Changing a nanobody side chain by side chain against a TriTu family immunity protein

The target is a TriTu family immunity protein from Bacillales, or possibly one domain of it: MLTLLKEWLSQNEKKLEGLGIKLDDLTYSVEGSPDPSLSVDHVSDSSMGRITVWSSKKIDIEVIDFNTGDTKLYEQKEITDDFPNFDLLLENYVKNMQ

The binder is a nanobody, and its starting sequence is: QVQLQESGGGLVQAGGSLRLSCAASGNIYNAFFIGWYRQAPGKEREFVAAITRGGTTHYADSVKGRFTISRDNAKNTVYLQMNSLKPEDTAVYYCASRSPGYWGQGTQVTVSS

Predicted structure:
């Protein structure tokens, strides 16, 4: 799950930058976590975004407006497929980051 | 326990400078961003500046070029350096974090003409 998200980010880096969405940071869970996770932070002119995936196939998505500090998007989902379509899962994320 | 503690507010003459500090707990310092908002009497709270965990900064147009946000990882503290202060900068300044979301209690800044 974590590797699949990281691969999607690599494949979509230019697309995201063309939309004004830049990678800010990547954070893995601590070594030895019972449910390893990857958090991905993005910034745009209007918004900050965080995507978190767990090895247990959970995904959290959050987008925050820079100017107000208010939440624009917050989603918590379980991924049922071993090979999820991140283009679909992250469609609203990318829309709200613009 | 998560806490944000502001300090550095006060009274200053127009054209002067102040430096606000926001001391954060360890968990909150790793928040997605830490920022400053302000509220003048009779007005709605407005954004001033933010710095992300990755170090990206963002400023309101009204403070660009005058205010600088920075962070000191060793002290778990975010600073707002305020230069060329104007009477319209008079407000209560709040430190805030997001992911997780917390607010400080505020510090008064008063700029006299």
């Amino acid at each position: 799950m974590l590797t699949l998200l990281k691969e999607w980010l690599s494949q979509n880096e230019k697309k995201l930058e063309g939309l004004g969405i830049k990678l800010d940071d990547l954070t893995y869970s601590v070594e030895g976590s019972p449910d390893p996770s990857l958090s991905v932070d993005h910034v745009s002119d209007s918004s900050m975004g965080r995507i978190t995936v767990w090895s247990s196939k959970k995904i959290d998505i959050e987008v925050i407006d820079f100017n107000t500090g208010d939440t624009k998007l917050y989603e918590q989902k379980e991924i049922t497929d071993d090979f999820p379509n991140f283009d679909l899962l992250l469609e609203n994320y990318v829309k709200n980051m613009q | 326990q998560v806490q944000l503690q502001e300090s550095g507010g006060g009274l200053v003459q127009a054209g002067g400078s102040l430096r606000l500090s926001c001391a954060a707990s360890g968990n909150i310092y790793n928040a997605f961003f830490i920022g400053w908002y302000r509220q003048a009497p009779g007005k709605e709270r407005e954004f001033v500046a933010a710095i992300t965990r990755g170090g990206t900064t963002h400023y309101a147009d009204s403070v660009k070029g005058r205010f600088t946000i920075s962070r000191d990882n060793a002290k778990n503290t975010v600073y707002l350096q305020m230069n060329s202060l104007k009477p319209e900068d008079t407000a209560v300044y709040y430190c805030a974090s997001r992911s997780p979301g917390y607010w400080g209690q505020g510090t008064q800044v008063t700029v006299s003409s």

The site lies mostly on the target's strands. It has a polar, acidic patch (D24, D25, T27, S39 and D41), a hydrophobic patch (V43, M48 and I64, with F66 from a loop), and the charged residues R50 and E62. The nanobody meets it with its binding loops, CDR1, CDR2 and CDR3, and with part of its framework. Residues are numbered sequentially along each chain, without an antibody numbering scheme.

The structures and binding effects described here may be plausible, but all are computed and none is measured. Each candidate makes one change to the working design, meaning the best nanobody so far, which at first is the starting sequence.

The first candidate carries G54L in CDR2, where the glycine backbone forms a hydrogen bond with the target's D24. The change is predicted to be harmful. The leucine version cannot be placed reliably on the target, so there are no new contacts to interpret. The loop may need glycine's small size or its unusual backbone freedom.

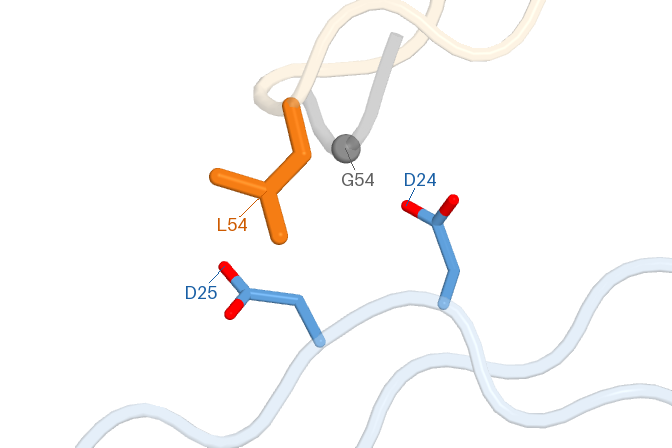
Close-up of G54L near target D24 and D25, with the old side chain gray, the new one orange and the target's residues blue. Dashes in these pictures mark polar contacts in a single prediction; a bond that most other predictions lack is treated as absent in the text.

Next comes A50W, also in CDR2, at an alanine that rests against the target's F66. This is predicted to be harmless but no gain, and alanine stays. Tryptophan reaches target M48 as well as F66 and hydrogen bonds to the F66 backbone, while the binder's Y37 loses its bond to the backbone of target G69. Gain and loss may cancel.

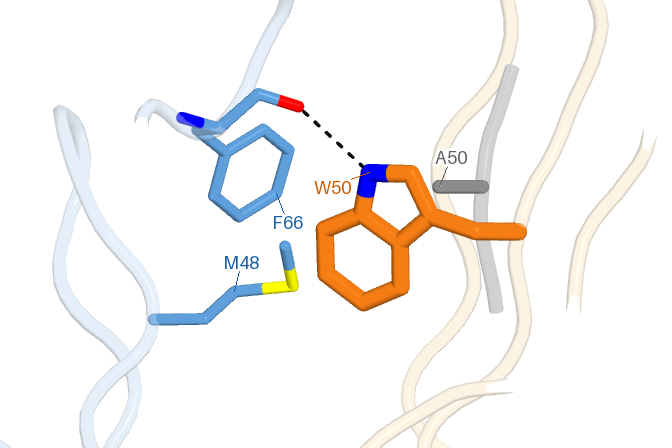
A50W is shown beside the target's M48 and F66.

In CDR3, R98K replaces an arginine that lies against target I64 and hydrogen bonds to T71 and the backbone of G69. The predicted effect is neutral, leaving the working design as it is. Lysine touches I64 and G69 without those bonds, and the backbone of binder S99 lets go of target R50. These hydrogen bonds apparently bring little net benefit.

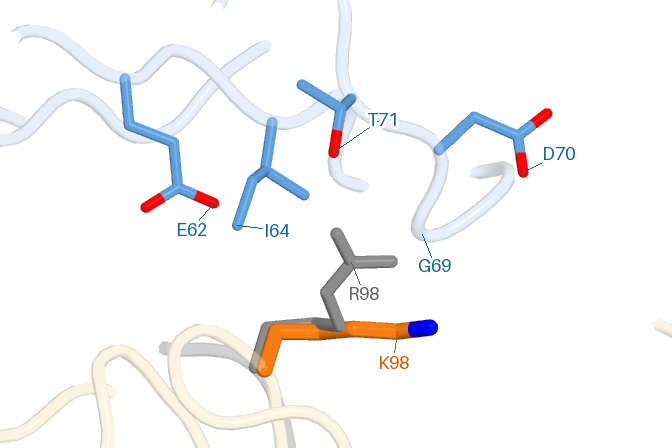
R98K is shown with target E62, I64, G69, D70 and T71.

R98N exchanges the same arginine, with its contacts to target I64, G69 and T71, for a short, uncharged amide. It too is predicted to be harmless, without earning a place. Asparagine only grazes target E62 and I64, and the bond from binder S99 to target R50 again disappears. The position seems not to require a positive charge.

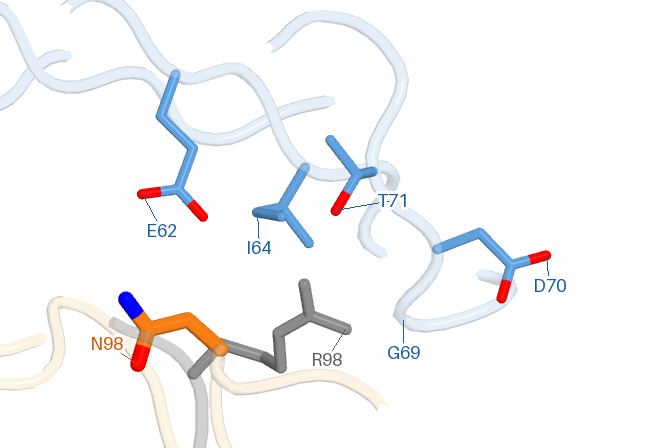
R98N is shown with target E62, I64, G69, D70 and T71.

F32I alters CDR1, where the phenylalanine ring lies across the target's D41, M48, G49 and R50. The change is predicted to be helpful and enters the working design. Isoleucine keeps M48, G49 and R50 but no longer touches D41. One possible reason is that a smaller hydrophobic group fits without crowding an acid that prefers polar surroundings.

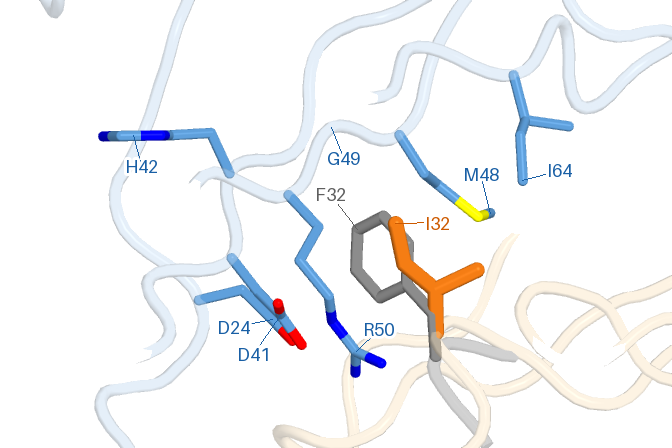
F32I appears among target residues including D41, M48, G49 and R50.

With I32 in place, the next change is R98M. The arginine now touches target I64 and bonds to the backbone of G69. Methionine is predicted to be helpful, and it is carried forward. It rests only on G69, but contacts shift elsewhere: binder I32 trades target G49 for E62, binder R53 gains a hydrogen bond to target S39, and binder S99 loses its backbone bond to target R50. A long, uncharged side chain may let the interface settle in a way that lysine and asparagine do not, although those were tried before F32I.

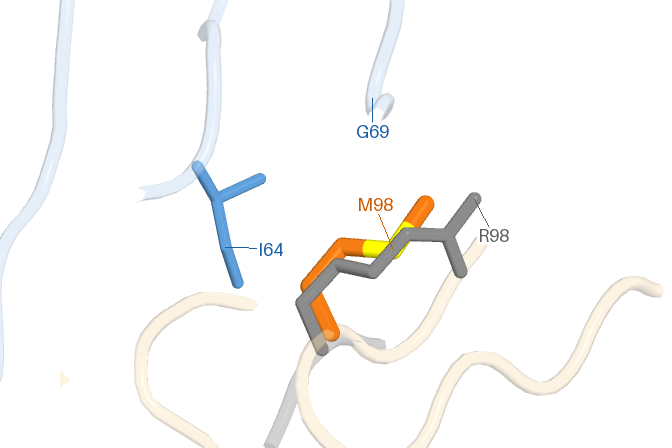
R98M is drawn next to the target's I64 and G69.

T52V puts a methyl group in place of a hydroxyl in CDR2, where threonine hydrogen bonds to target D24 and touches M48. This is predicted to be very harmful. Valine contacts both residues but cannot make the bond. In addition, binder F33 leaves target F66 and binder R53 loses its bond to target S39. Keeping threonine's branched shape without its polar group probably leaves the loop poorly seated.

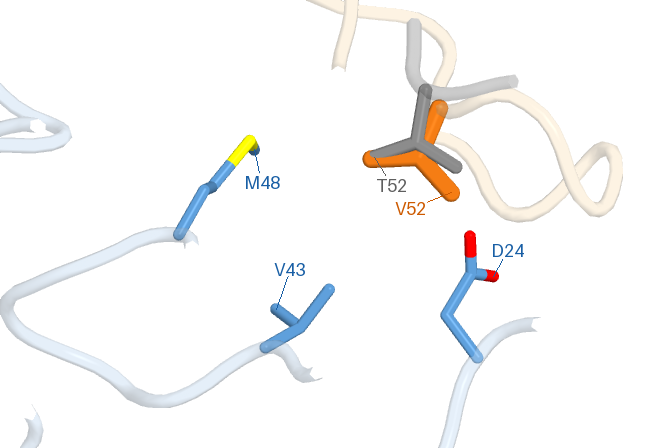
T52V is shown with the target's D24, V43 and M48.

The neighboring change R53Q removes an arginine that forms salt bridges with target D25 and D41 and a hydrogen bond with S39, while sitting near the like charge of target R50. The prediction is that this is harmful. Glutamine makes only a hydrogen bond to R50. Any relief from repulsion seems too small to pay for the lost salt bridges.

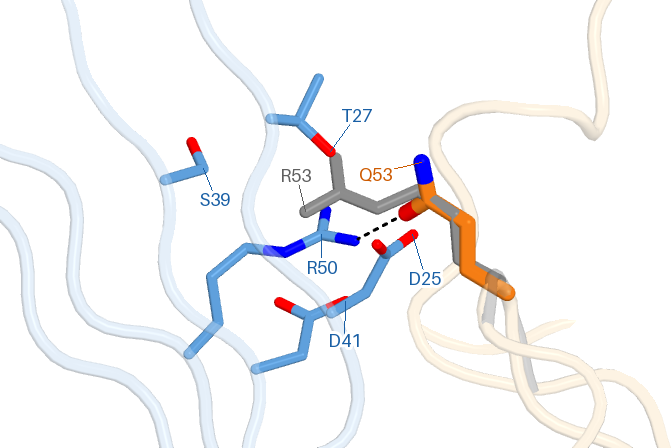
R53Q is shown with target D25, T27, S39, D41 and R50.

R53S puts a much smaller polar residue in place of that arginine, the partner of target D25, D41 and S39. It is also predicted to be harmful. Serine hydrogen bonds to D41, and binder M98 picks up target I64, but these appear to be poor substitutes for a long, positive side chain spanning the acids.

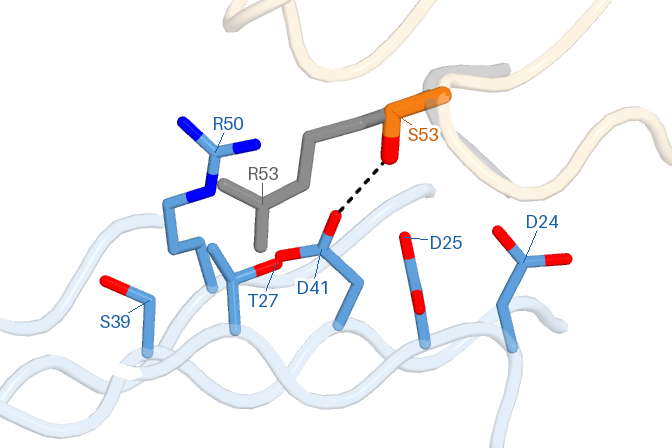
R53S is shown with target D24, D25, T27, S39, D41 and R50.

T52P returns to the threonine that bonds to target D24 and touches M48. Proline is predicted to be helpful and joins the working design. Its ring fits against target D24, V43 and M48. Binder R53 now leans on target T27 while giving up S39 and D41, and binder T56 loses its hydrogen bond to target D24. Proline lacks a hydroxyl just as valine does, so that group cannot be essential. Its constrained backbone and added contact with V43 may compensate where valine cannot.

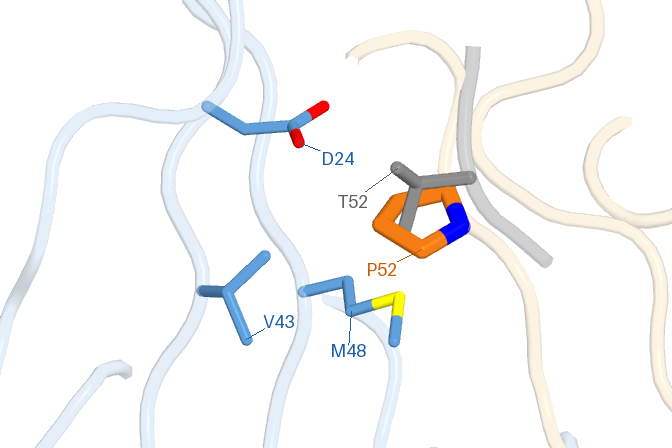
T52P is drawn against the target's D24, V43 and M48.

In CDR3, S99K replaces a serine that hydrogen bonds to the target's E62. The predicted effect is harmful. Yet lysine forms a salt bridge with E62 and touches target I64, binder A50 meets target F66, and binder R53 recovers target S39 and D41. The contacts do not explain the outcome, though confining a long, charged side chain may carry a cost.

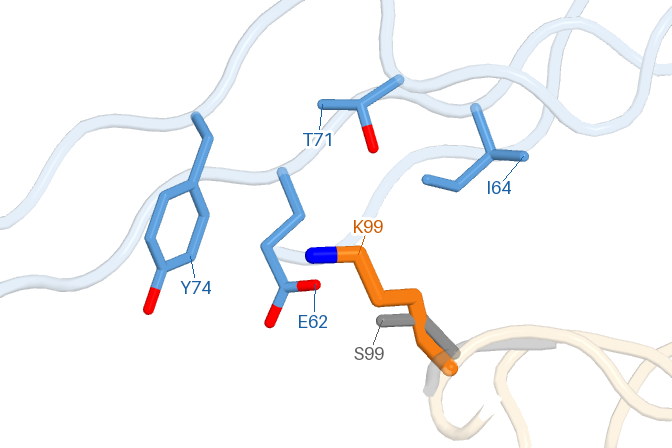
S99K appears with target E62, I64, T71 and Y74.

R53E reverses the charge of an arginine that now pairs with target D25, both touches and bonds to T27, and remains near R50. The reversal is predicted to be very harmful, and no dependable bound arrangement emerges. Glutamate is probably repelled by the acidic patch. Along with glutamine and serine, it suggests that the target's acids matter more here than its R50 does.

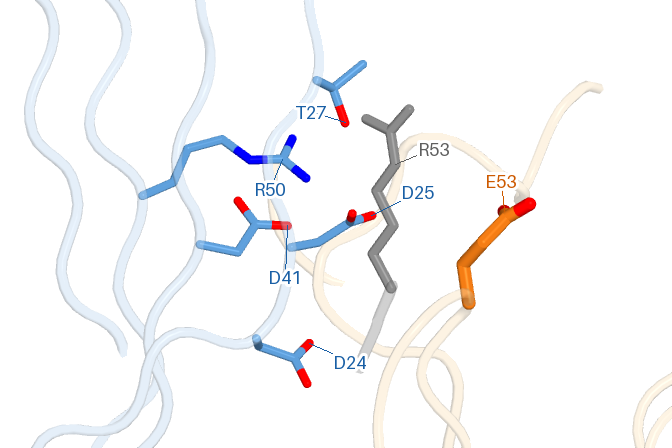
R53E is shown with target D24, D25, T27, D41 and R50.

G54R adds a positive side chain at the glycine whose backbone bonds to target D24. This candidate's change is predicted to be strongly harmful. The arginine does lie against target D25 and form a salt bridge, but binder P52 comes away from target D24, V43 and M48. As with leucine, a large residue here probably disturbs how CDR2 sits.

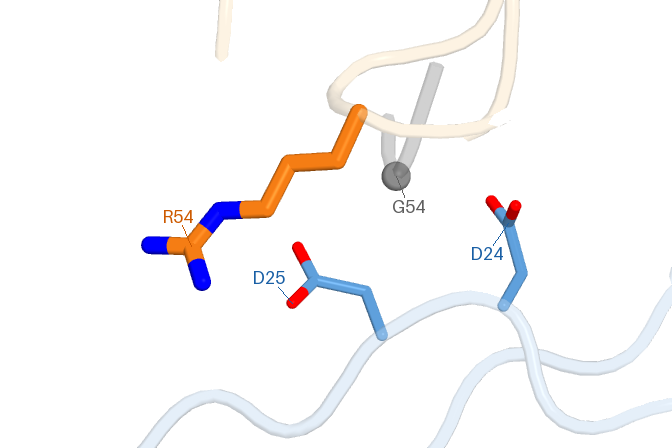
G54R is drawn near the target's D24 and D25.

Back in CDR1, F33I replaces a ring that contacts the target's M48, I64 and F66. The change is predicted to be very harmful. Isoleucine finds no lasting contact, binder I32 loses target M48 and E62, and binder P52 loses target D24. Binder I34, Y37 and R45 instead meet target M48, N67 and D70, respectively. Such widespread rearrangement suggests that the ring anchors the nanobody on the hydrophobic patch.

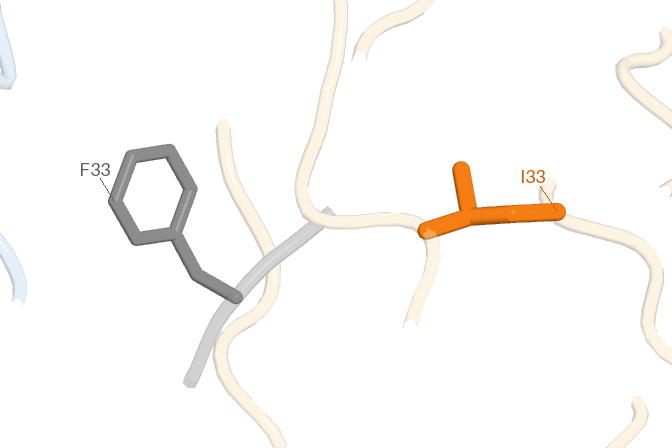
Close-up of F33I, with the previous binder superimposed on the new pose.

H58I changes a CDR2 histidine that lies against target M48 and F66. Isoleucine is predicted to be helpful here and is kept. It contacts target V43 and F66, and binder R53 regains its hydrogen bond to target S39. A fully nonpolar side chain probably suits this hydrophobic surface better than a polar ring does.

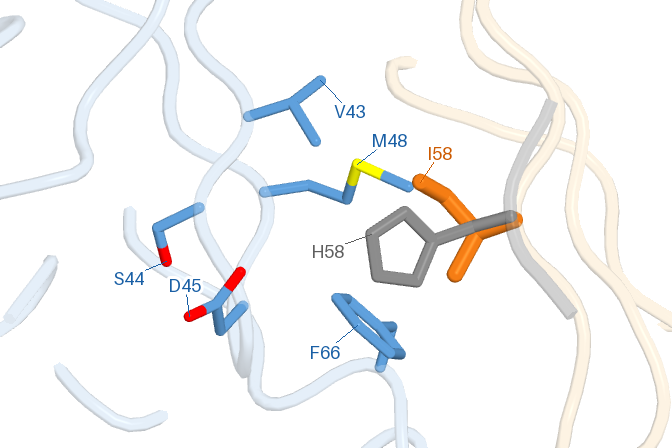
H58I is shown with target V43, S44, D45, M48 and F66.

I32L moves the branch point of a side chain that now touches target M48, R50, E62 and I64. The change is predicted to be harmless but brings no advantage, so isoleucine remains. Leucine keeps M48, R50 and I64 and exchanges E62 for G49. Either aliphatic shape seems to fill the space adequately.

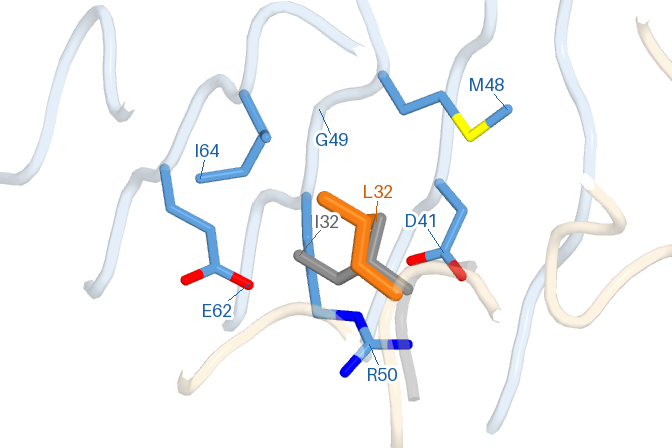
I32L appears with target D41, M48, G49, R50, E62 and I64.

P52T restores the original threonine where proline rests on target D24, V43 and M48. The predicted effect is neutral, and the working design keeps proline. Threonine recovers its hydrogen bond to D24 and touches D24 and M48. Elsewhere, binder A31 and R53 lose hydrogen bonds to target R50 and T27, respectively, and binder I58 leaves target V43. Proline's earlier advantage is not seen with I58 present, which suggests that its value depends on its neighbors.

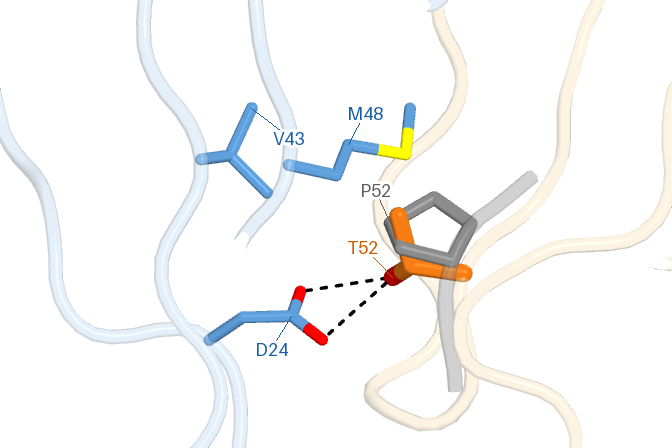
P52T is shown beside the target's D24, V43 and M48.

The best design overall combines F32I, T52P, H58I and R98M. It is predicted to be far better than the starting nanobody, and its interface is modelled with confidence. Its sequence is: QVQLQESGGGLVQAGGSLRLSCAASGNIYNAIFIGWYRQAPGKEREFVAAIPRGGTTIYADSVKGRFTISRDNAKNTVYLQMNSLKPEDTAVYYCASMSPGYWGQGTQVTVSS

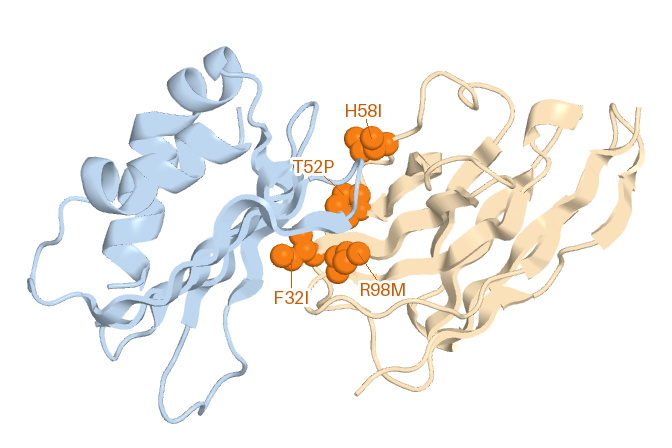
The whole final complex, with the target pale blue, the binder pale orange and the side chains that differ from the start as orange spheres.

The predictions favor a binder that covers the target's V43, M48, I64 and F66 with nonpolar side chains. That means an aromatic ring at binder position 33, isoleucine or leucine at 32, and isoleucine at 58, supported by framework Y37 and F47 at the target's F66 loop. Toward the acidic patch, they favor arginine at 53 to pair with target D25 and D41, and glycine at 54 to bring the backbone to target D24. Position 52 takes either proline, which offers a rigid ring, or threonine, which offers a hydrogen bond. In CDR3, they favor methionine at 98 beside target G69 and a small serine at 99 bonded to target E62.

The same predictions argue against neutral or acidic replacements at 53, bulky residues at 54, valine at 52, isoleucine at 33 and lysine at 99. An added salt bridge is not enough to improve a design on this surface. The modelled gains come instead from modestly sized nonpolar side chains placed around the binder's existing F33, R53 and G54.